The target is Cmr5, a CRISPR type III-B/RAMP module-associated protein from Thermocrinis. Its site combines helical surface with neighbouring loops, and the binder is a 113-residue nanobody.

Target sequence: MRSKVQKLAQLAYECVKEVKGKEFASKYLAYARKLPSMITYNGLLTTVAFAKTKAKKEDAWRKLLEHLEKFLRKEGIKQDNKDLIEFLSEREVQEYRFITKRVLDFSQWLKRVAEGEIEDEGKAD

Starting nanobody: QVQLQESGGGLVQPGGSLRLSCAASGTNIRLVFVGWYRQAPGKERELVASIWRSGGTNYAESVEGRFTISRDNVKNTLYLQMNSLKPEDTAMYYCRDGISDSWGQGTQVTVSS

Every structure here is a prediction, and every outcome is deduced from those structures rather than measured. Numbering is sequential along each chain, with no antibody scheme. Each round makes changes to the nanobody and is compared with the reference, the best design so far.

## Round 1

Arginine goes in place of CDR2's Ser54, which touches target Glu92 and hydrogen-bonds to Glu95 through both side chain and backbone. The variant is a poorer predicted binder, with no reliable placement. Despite its complementary charge, arginine is probably too long here.

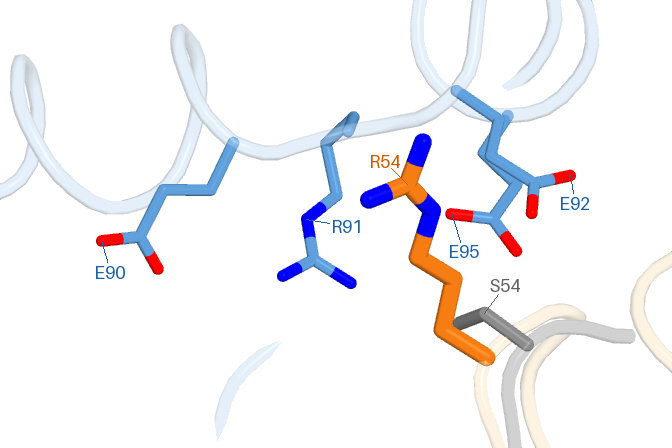
Arginine (orange) in place of Ser54 (gray), overlaid on the reference pose near target Glu92 and Glu95 (blue). Dashes in these pictures mark polar contacts in a single prediction; the text follows the consensus of the predictions, so the two can differ.

## Round 2

Lysine goes in place of Val32, which lies against target Gln94 and Glu95, and alanine in place of Asp101, which forms a salt bridge with target Lys4. Together they are expected to reduce affinity. The docking is uncertain, and either a crowded lysine or the lost salt bridge could be responsible.

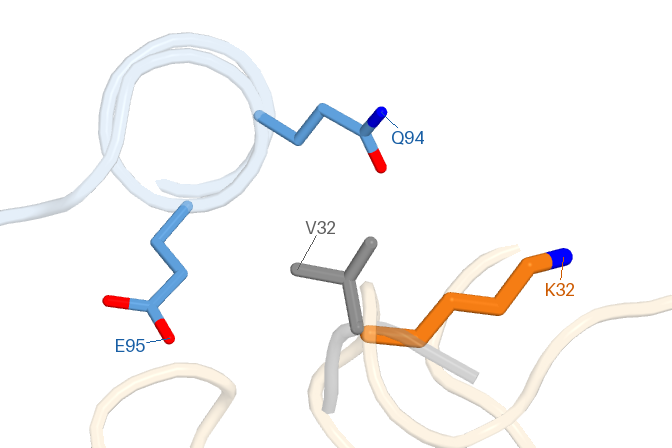
Lysine in place of Val32, overlaid on the reference pose near target Gln94 and Glu95.

## Round 3

Proline goes in place of Ser54, the hydrogen-bond partner of target Glu95. This is predicted to be severely damaging, and no dependable complex emerges. Proline has neither a hydroxyl nor a backbone NH to donate, a likely explanation.

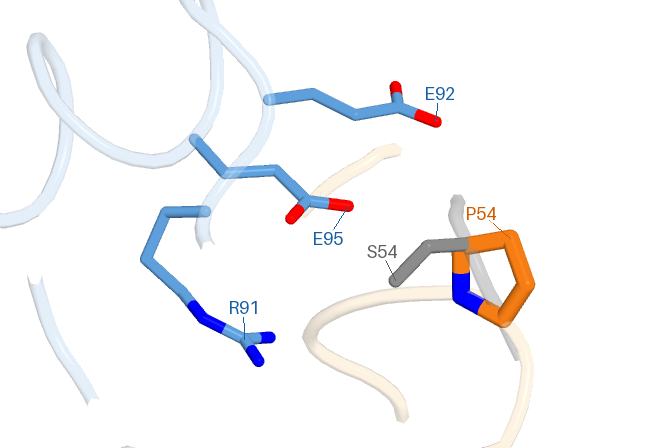
Proline in place of Ser54, overlaid on the reference pose near target Glu92 and Glu95.

## Round 4

Valine goes in place of CDR3's Ile99, which rests on target Phe98. The change is predicted to boost binding, giving a new reference. Valine touches the same ring, so the contacts leave the gain unexplained.

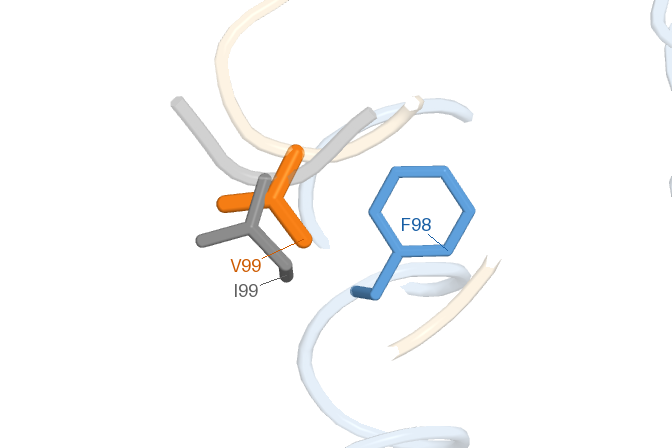
Valine in place of Ile99, beside target Phe98.

## Round 5

Tyrosine goes in place of CDR2's Gly56, which has no lasting target contact. The variant scores below the reference and is set aside. Yet the tyrosine hydrogen-bonds to target Asp80 and lies against Phe87 and Arg91, so added contacts alone do not ensure a better prediction.

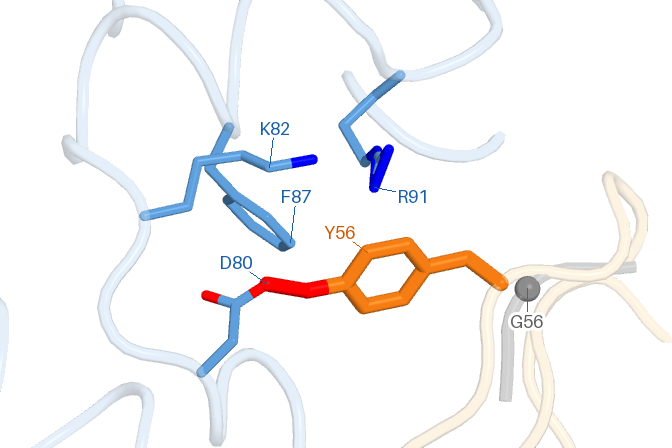
Tyrosine in place of Gly56, with target Asp80, Phe87 and Arg91.

## Round 6

Tryptophan goes in place of Arg96, whose positive charge sits near target Arg102, and glycine in place of Val99, which touches target Phe98. The pair is predicted to diminish binding sharply, leaving no credible pose. Lost packing or a disturbed CDR3 may outweigh any relief from charge repulsion.

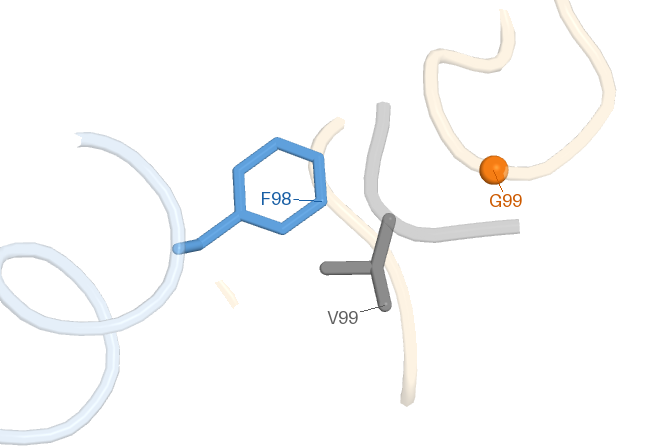
Glycine in place of Val99, beside target Phe98.

## Round 7

Threonine goes in place of Ser54, next to target Glu92 and Glu95. The result is a much poorer predicted binder that cannot be placed reliably. Threonine keeps the hydroxyl, so this position seems intolerant even of an extra methyl group.

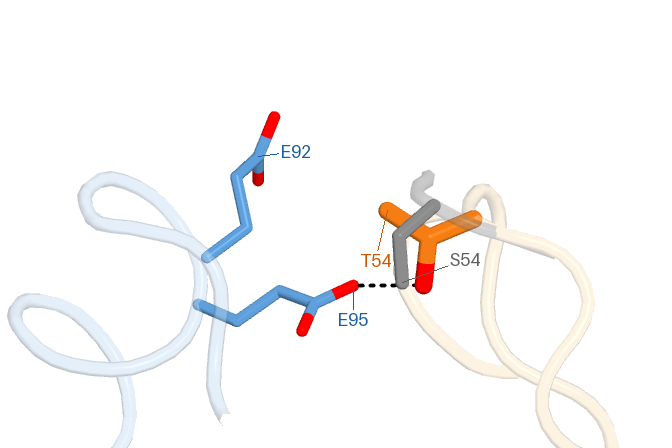
Threonine in place of Ser54, with target Glu92 and Glu95.

## Round 8

Phenylalanine goes in place of CDR2's Trp52, which covers target Ile77, Glu95, Phe98 and Ile99. The change is expected to enhance affinity and is kept. The ring retains all these partners except Phe98, while binder Asn58 gains hydrogen bonds to the backbone of target Ile77 and Gln79. A smaller ring may let CDR2 settle closer.

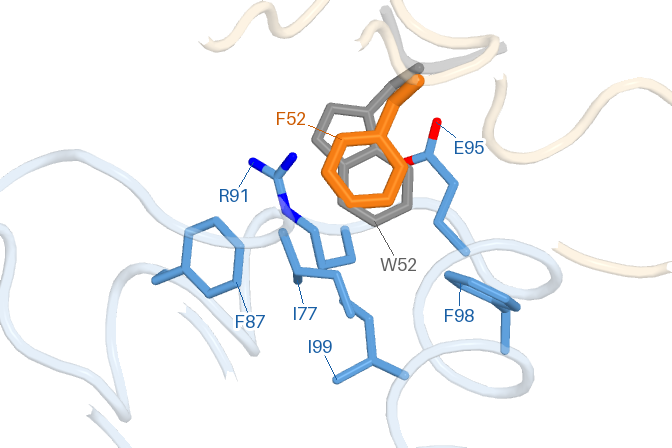
Phenylalanine in place of Trp52, with target Ile77, Glu95, Phe98 and Ile99.

## Round 9

Tyrosine goes in place of Phe52, which meets target Ile77, Glu95 and Ile99, and tryptophan in place of Gly98, which only grazes target Phe98. This variant scores far below the reference, with its pose unresolved. A buried hydroxyl or an oversized indole could be the cause.

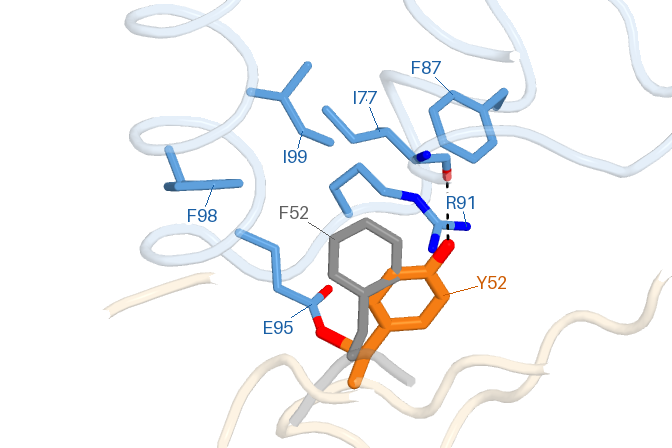
Tyrosine in place of Phe52, with target Ile77, Glu95 and Ile99.

## Round 10

Glutamine goes in place of Ser50, which hydrogen-bonds to the backbone of target Gly76, and isoleucine in place of Gly98, at the edge of target Phe98. The combination is predicted to be highly damaging and yields no trustworthy complex. Either larger side chain might crowd the interface.

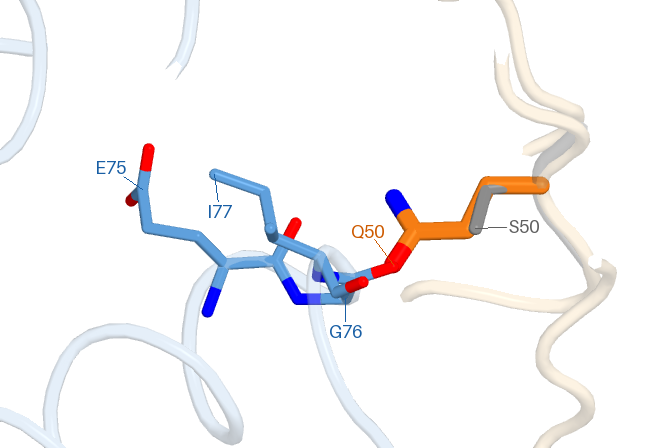
Glutamine in place of Ser50, overlaid on the reference pose near target Gly76 and Ile77.

## Round 11

Valine goes in place of CDR1's Phe33, which contacts target Gly76, Ile77 and Phe98. Predicted binding is greatly diminished, and the docking becomes uncertain. Short, branched valine probably cannot reach across this hydrophobic patch.

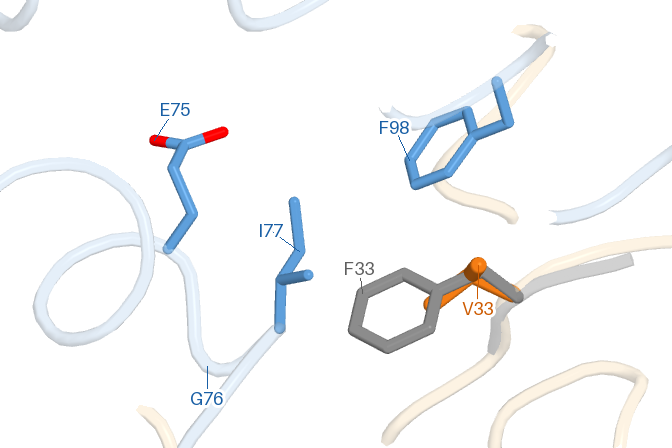
Valine in place of Phe33, overlaid on the reference pose near target Gly76, Ile77 and Phe98.

## Round 12

Phenylalanine goes in place of Arg30, which brushes target Gln94, and tyrosine in place of Gly56, which has no stable partner. This better predicted binder becomes the reference. Phe30 leans on Gln94, Tyr56 again meets target Asp80, Phe87 and Arg91, and binder Ser54 gains a hydrogen bond to Arg91. Since tyrosine alone was unfavorable in round 5, the difference may come from Phe30, the intervening Phe52, or both.

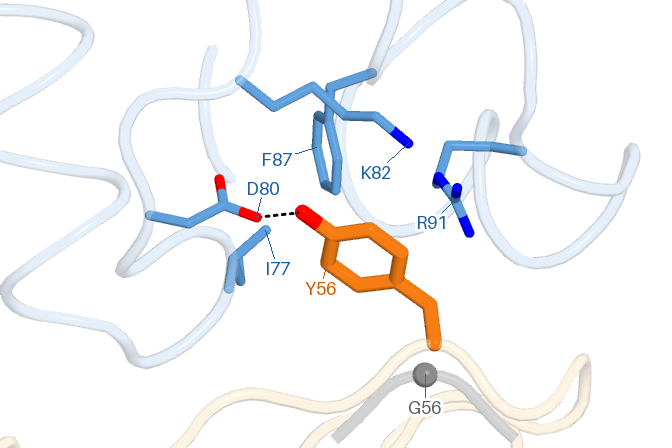
Tyrosine in place of Gly56, with target Asp80, Lys82, Phe87 and Arg91.

## Round 13

Glycine goes in place of Arg96, which now has no persistent target contact. The change is expected to reduce affinity greatly. Glycine also touches nothing, but binder Phe30 loses target Gln94 and binder Ser54 loses its bond to Arg91. The arginine may support CDR3's shape and thereby the nanobody's seating.

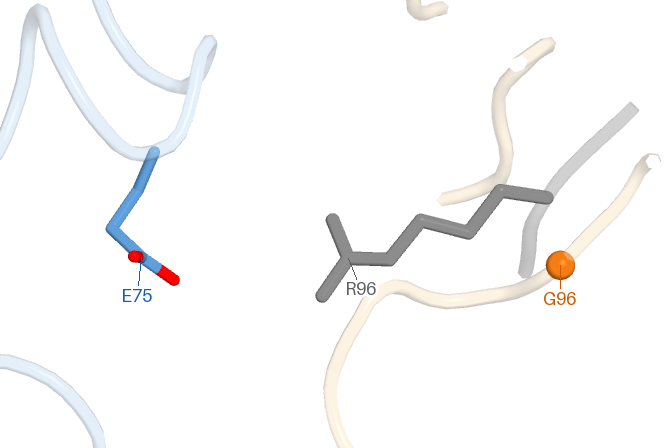
Glycine in place of Arg96, near target Glu75.

## Round 14

Isoleucine goes in place of Val32, beside target Gln94 and Glu95, and glutamine in place of Asn58, which hydrogen-bonds to the backbone of target Gly76, Ile77 and Gln79. The pair scores below the reference. Ile32 reaches target Phe98, but binder positions 50 and 58 both lose their bonds to Gly76, perhaps because the longer amide shifts CDR2.

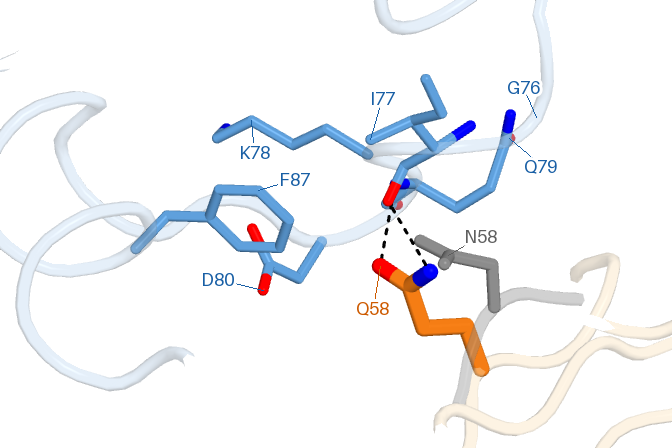
Glutamine in place of Asn58, along target Gly76 to Asp80.

## Round 15

Phenylalanine goes in place of Gly98, which makes only glancing contact with target Phe98. It is predicted to be tolerated, with no clear gain, so the reference stands. The two rings now meet, apparently with little net benefit.

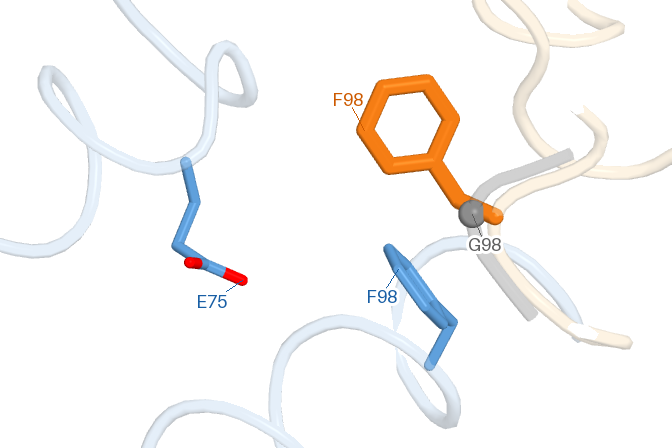
Phenylalanine in place of Gly98, near target Glu75 and Phe98.

## Round 16

Isoleucine goes in place of Val32, against target Gln94 and Glu95. The variant scores about level with the reference and is not kept. Both contacts persist, and this neutral result suggests that round 14's loss involved Gln58.

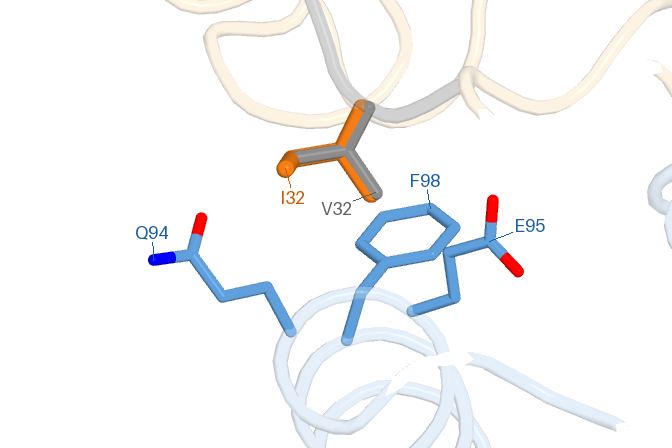
Isoleucine in place of Val32, with target Gln94, Glu95 and Phe98.

## Round 17

Isoleucine goes in place of Val32, histidine in place of Phe52, and leucine in place of Gly98. The old residues respectively touch target Gln94 and Glu95; contact Ile77, Phe87, Glu95 and Ile99; and skim Phe98. The trio is a far poorer predicted binder, without a convincing pose. Ile32 alone was tolerated, so suspicion falls on Leu98 or on polar histidine in a largely hydrophobic pocket.

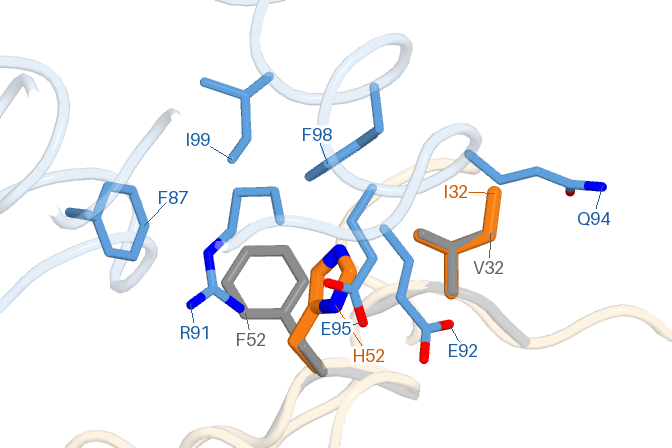
Histidine in place of Phe52 and isoleucine in place of Val32, overlaid on the reference pose near target Phe87, Gln94, Glu95 and Ile99.

## Round 18

Leucine goes in place of Phe33, glutamine in place of Asn58, and phenylalanine in place of Gly98. Phe33 touches target Gly76, Ile77 and Phe98, Asn58 bonds to the backbone of Gly76, Ile77 and Gln79, and Gly98 scarcely reaches Phe98. The set is predicted to be advantageous and is kept.

Leu33 retains target Ile77 and Phe98, and Gln58 bonds to the backbone of Ile77, Gln79 and Asp80. Binder Phe98 covers target Gly76 and Phe98, and its backbone hydrogen-bonds to Arg102. Leucine may make room for the new ring, though no single change can take the credit.

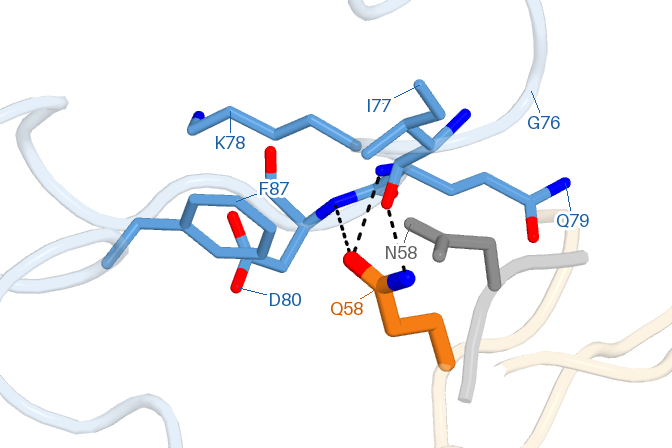
Glutamine in place of Asn58, with target Ile77, Lys78, Gln79 and Asp80.

## What the predictions favor

The round 18 design is the best overall, a far better predicted binder than the start, with a confidently modelled interface. It carries Phe30, Leu33, Phe52, Tyr56, Gln58, Phe98 and Val99.

Final nanobody: QVQLQESGGGLVQPGGSLRLSCAASGTNIFLVLVGWYRQAPGKERELVASIFRSGYTQYAESVEGRFTISRDNVKNTLYLQMNSLKPEDTAMYYCRDFVSDSWGQGTQVTVSS

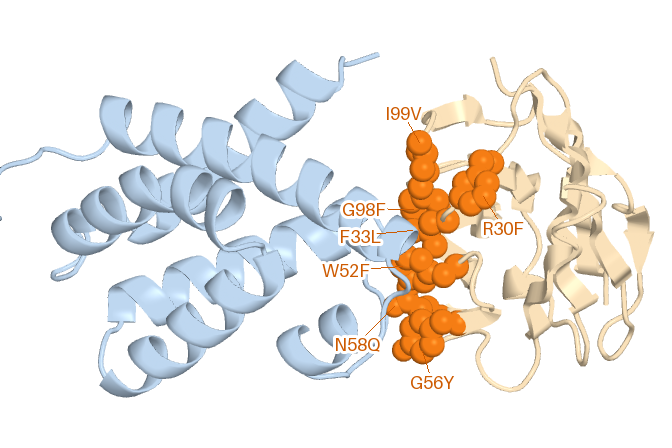
The final complex, with the target pale blue, the nanobody pale orange and side chains that differ from the start as orange spheres.

The predictions favor well-fitted hydrophobic side chains over target Ile77, Phe87, Phe98 and Ile99. On the binder, that means phenylalanine at 52, valine at 99, valine or isoleucine at 32, and phenylalanine at 33, or leucine there alongside Phe98 and Gln58.

Polar contacts frame this patch. Target Glu95 is best served by the binder's small Ser54, and the backbone from target Ile77 to Asp80 by an amide at binder position 58. Binder Tyr56 reaches target Asp80, Phe87 and Arg91, but is favored only in company with Phe30 and Phe52.

The predictions argue against arginine, proline or threonine at binder position 54, valine at 33, and removing Arg96, however few contacts it makes. Polar rings at 52, lysine at 32, glutamine at 50, glycine at 99, alanine at 101, and tryptophan, isoleucine or leucine at 98 also warrant caution, although each was tried only alongside other changes.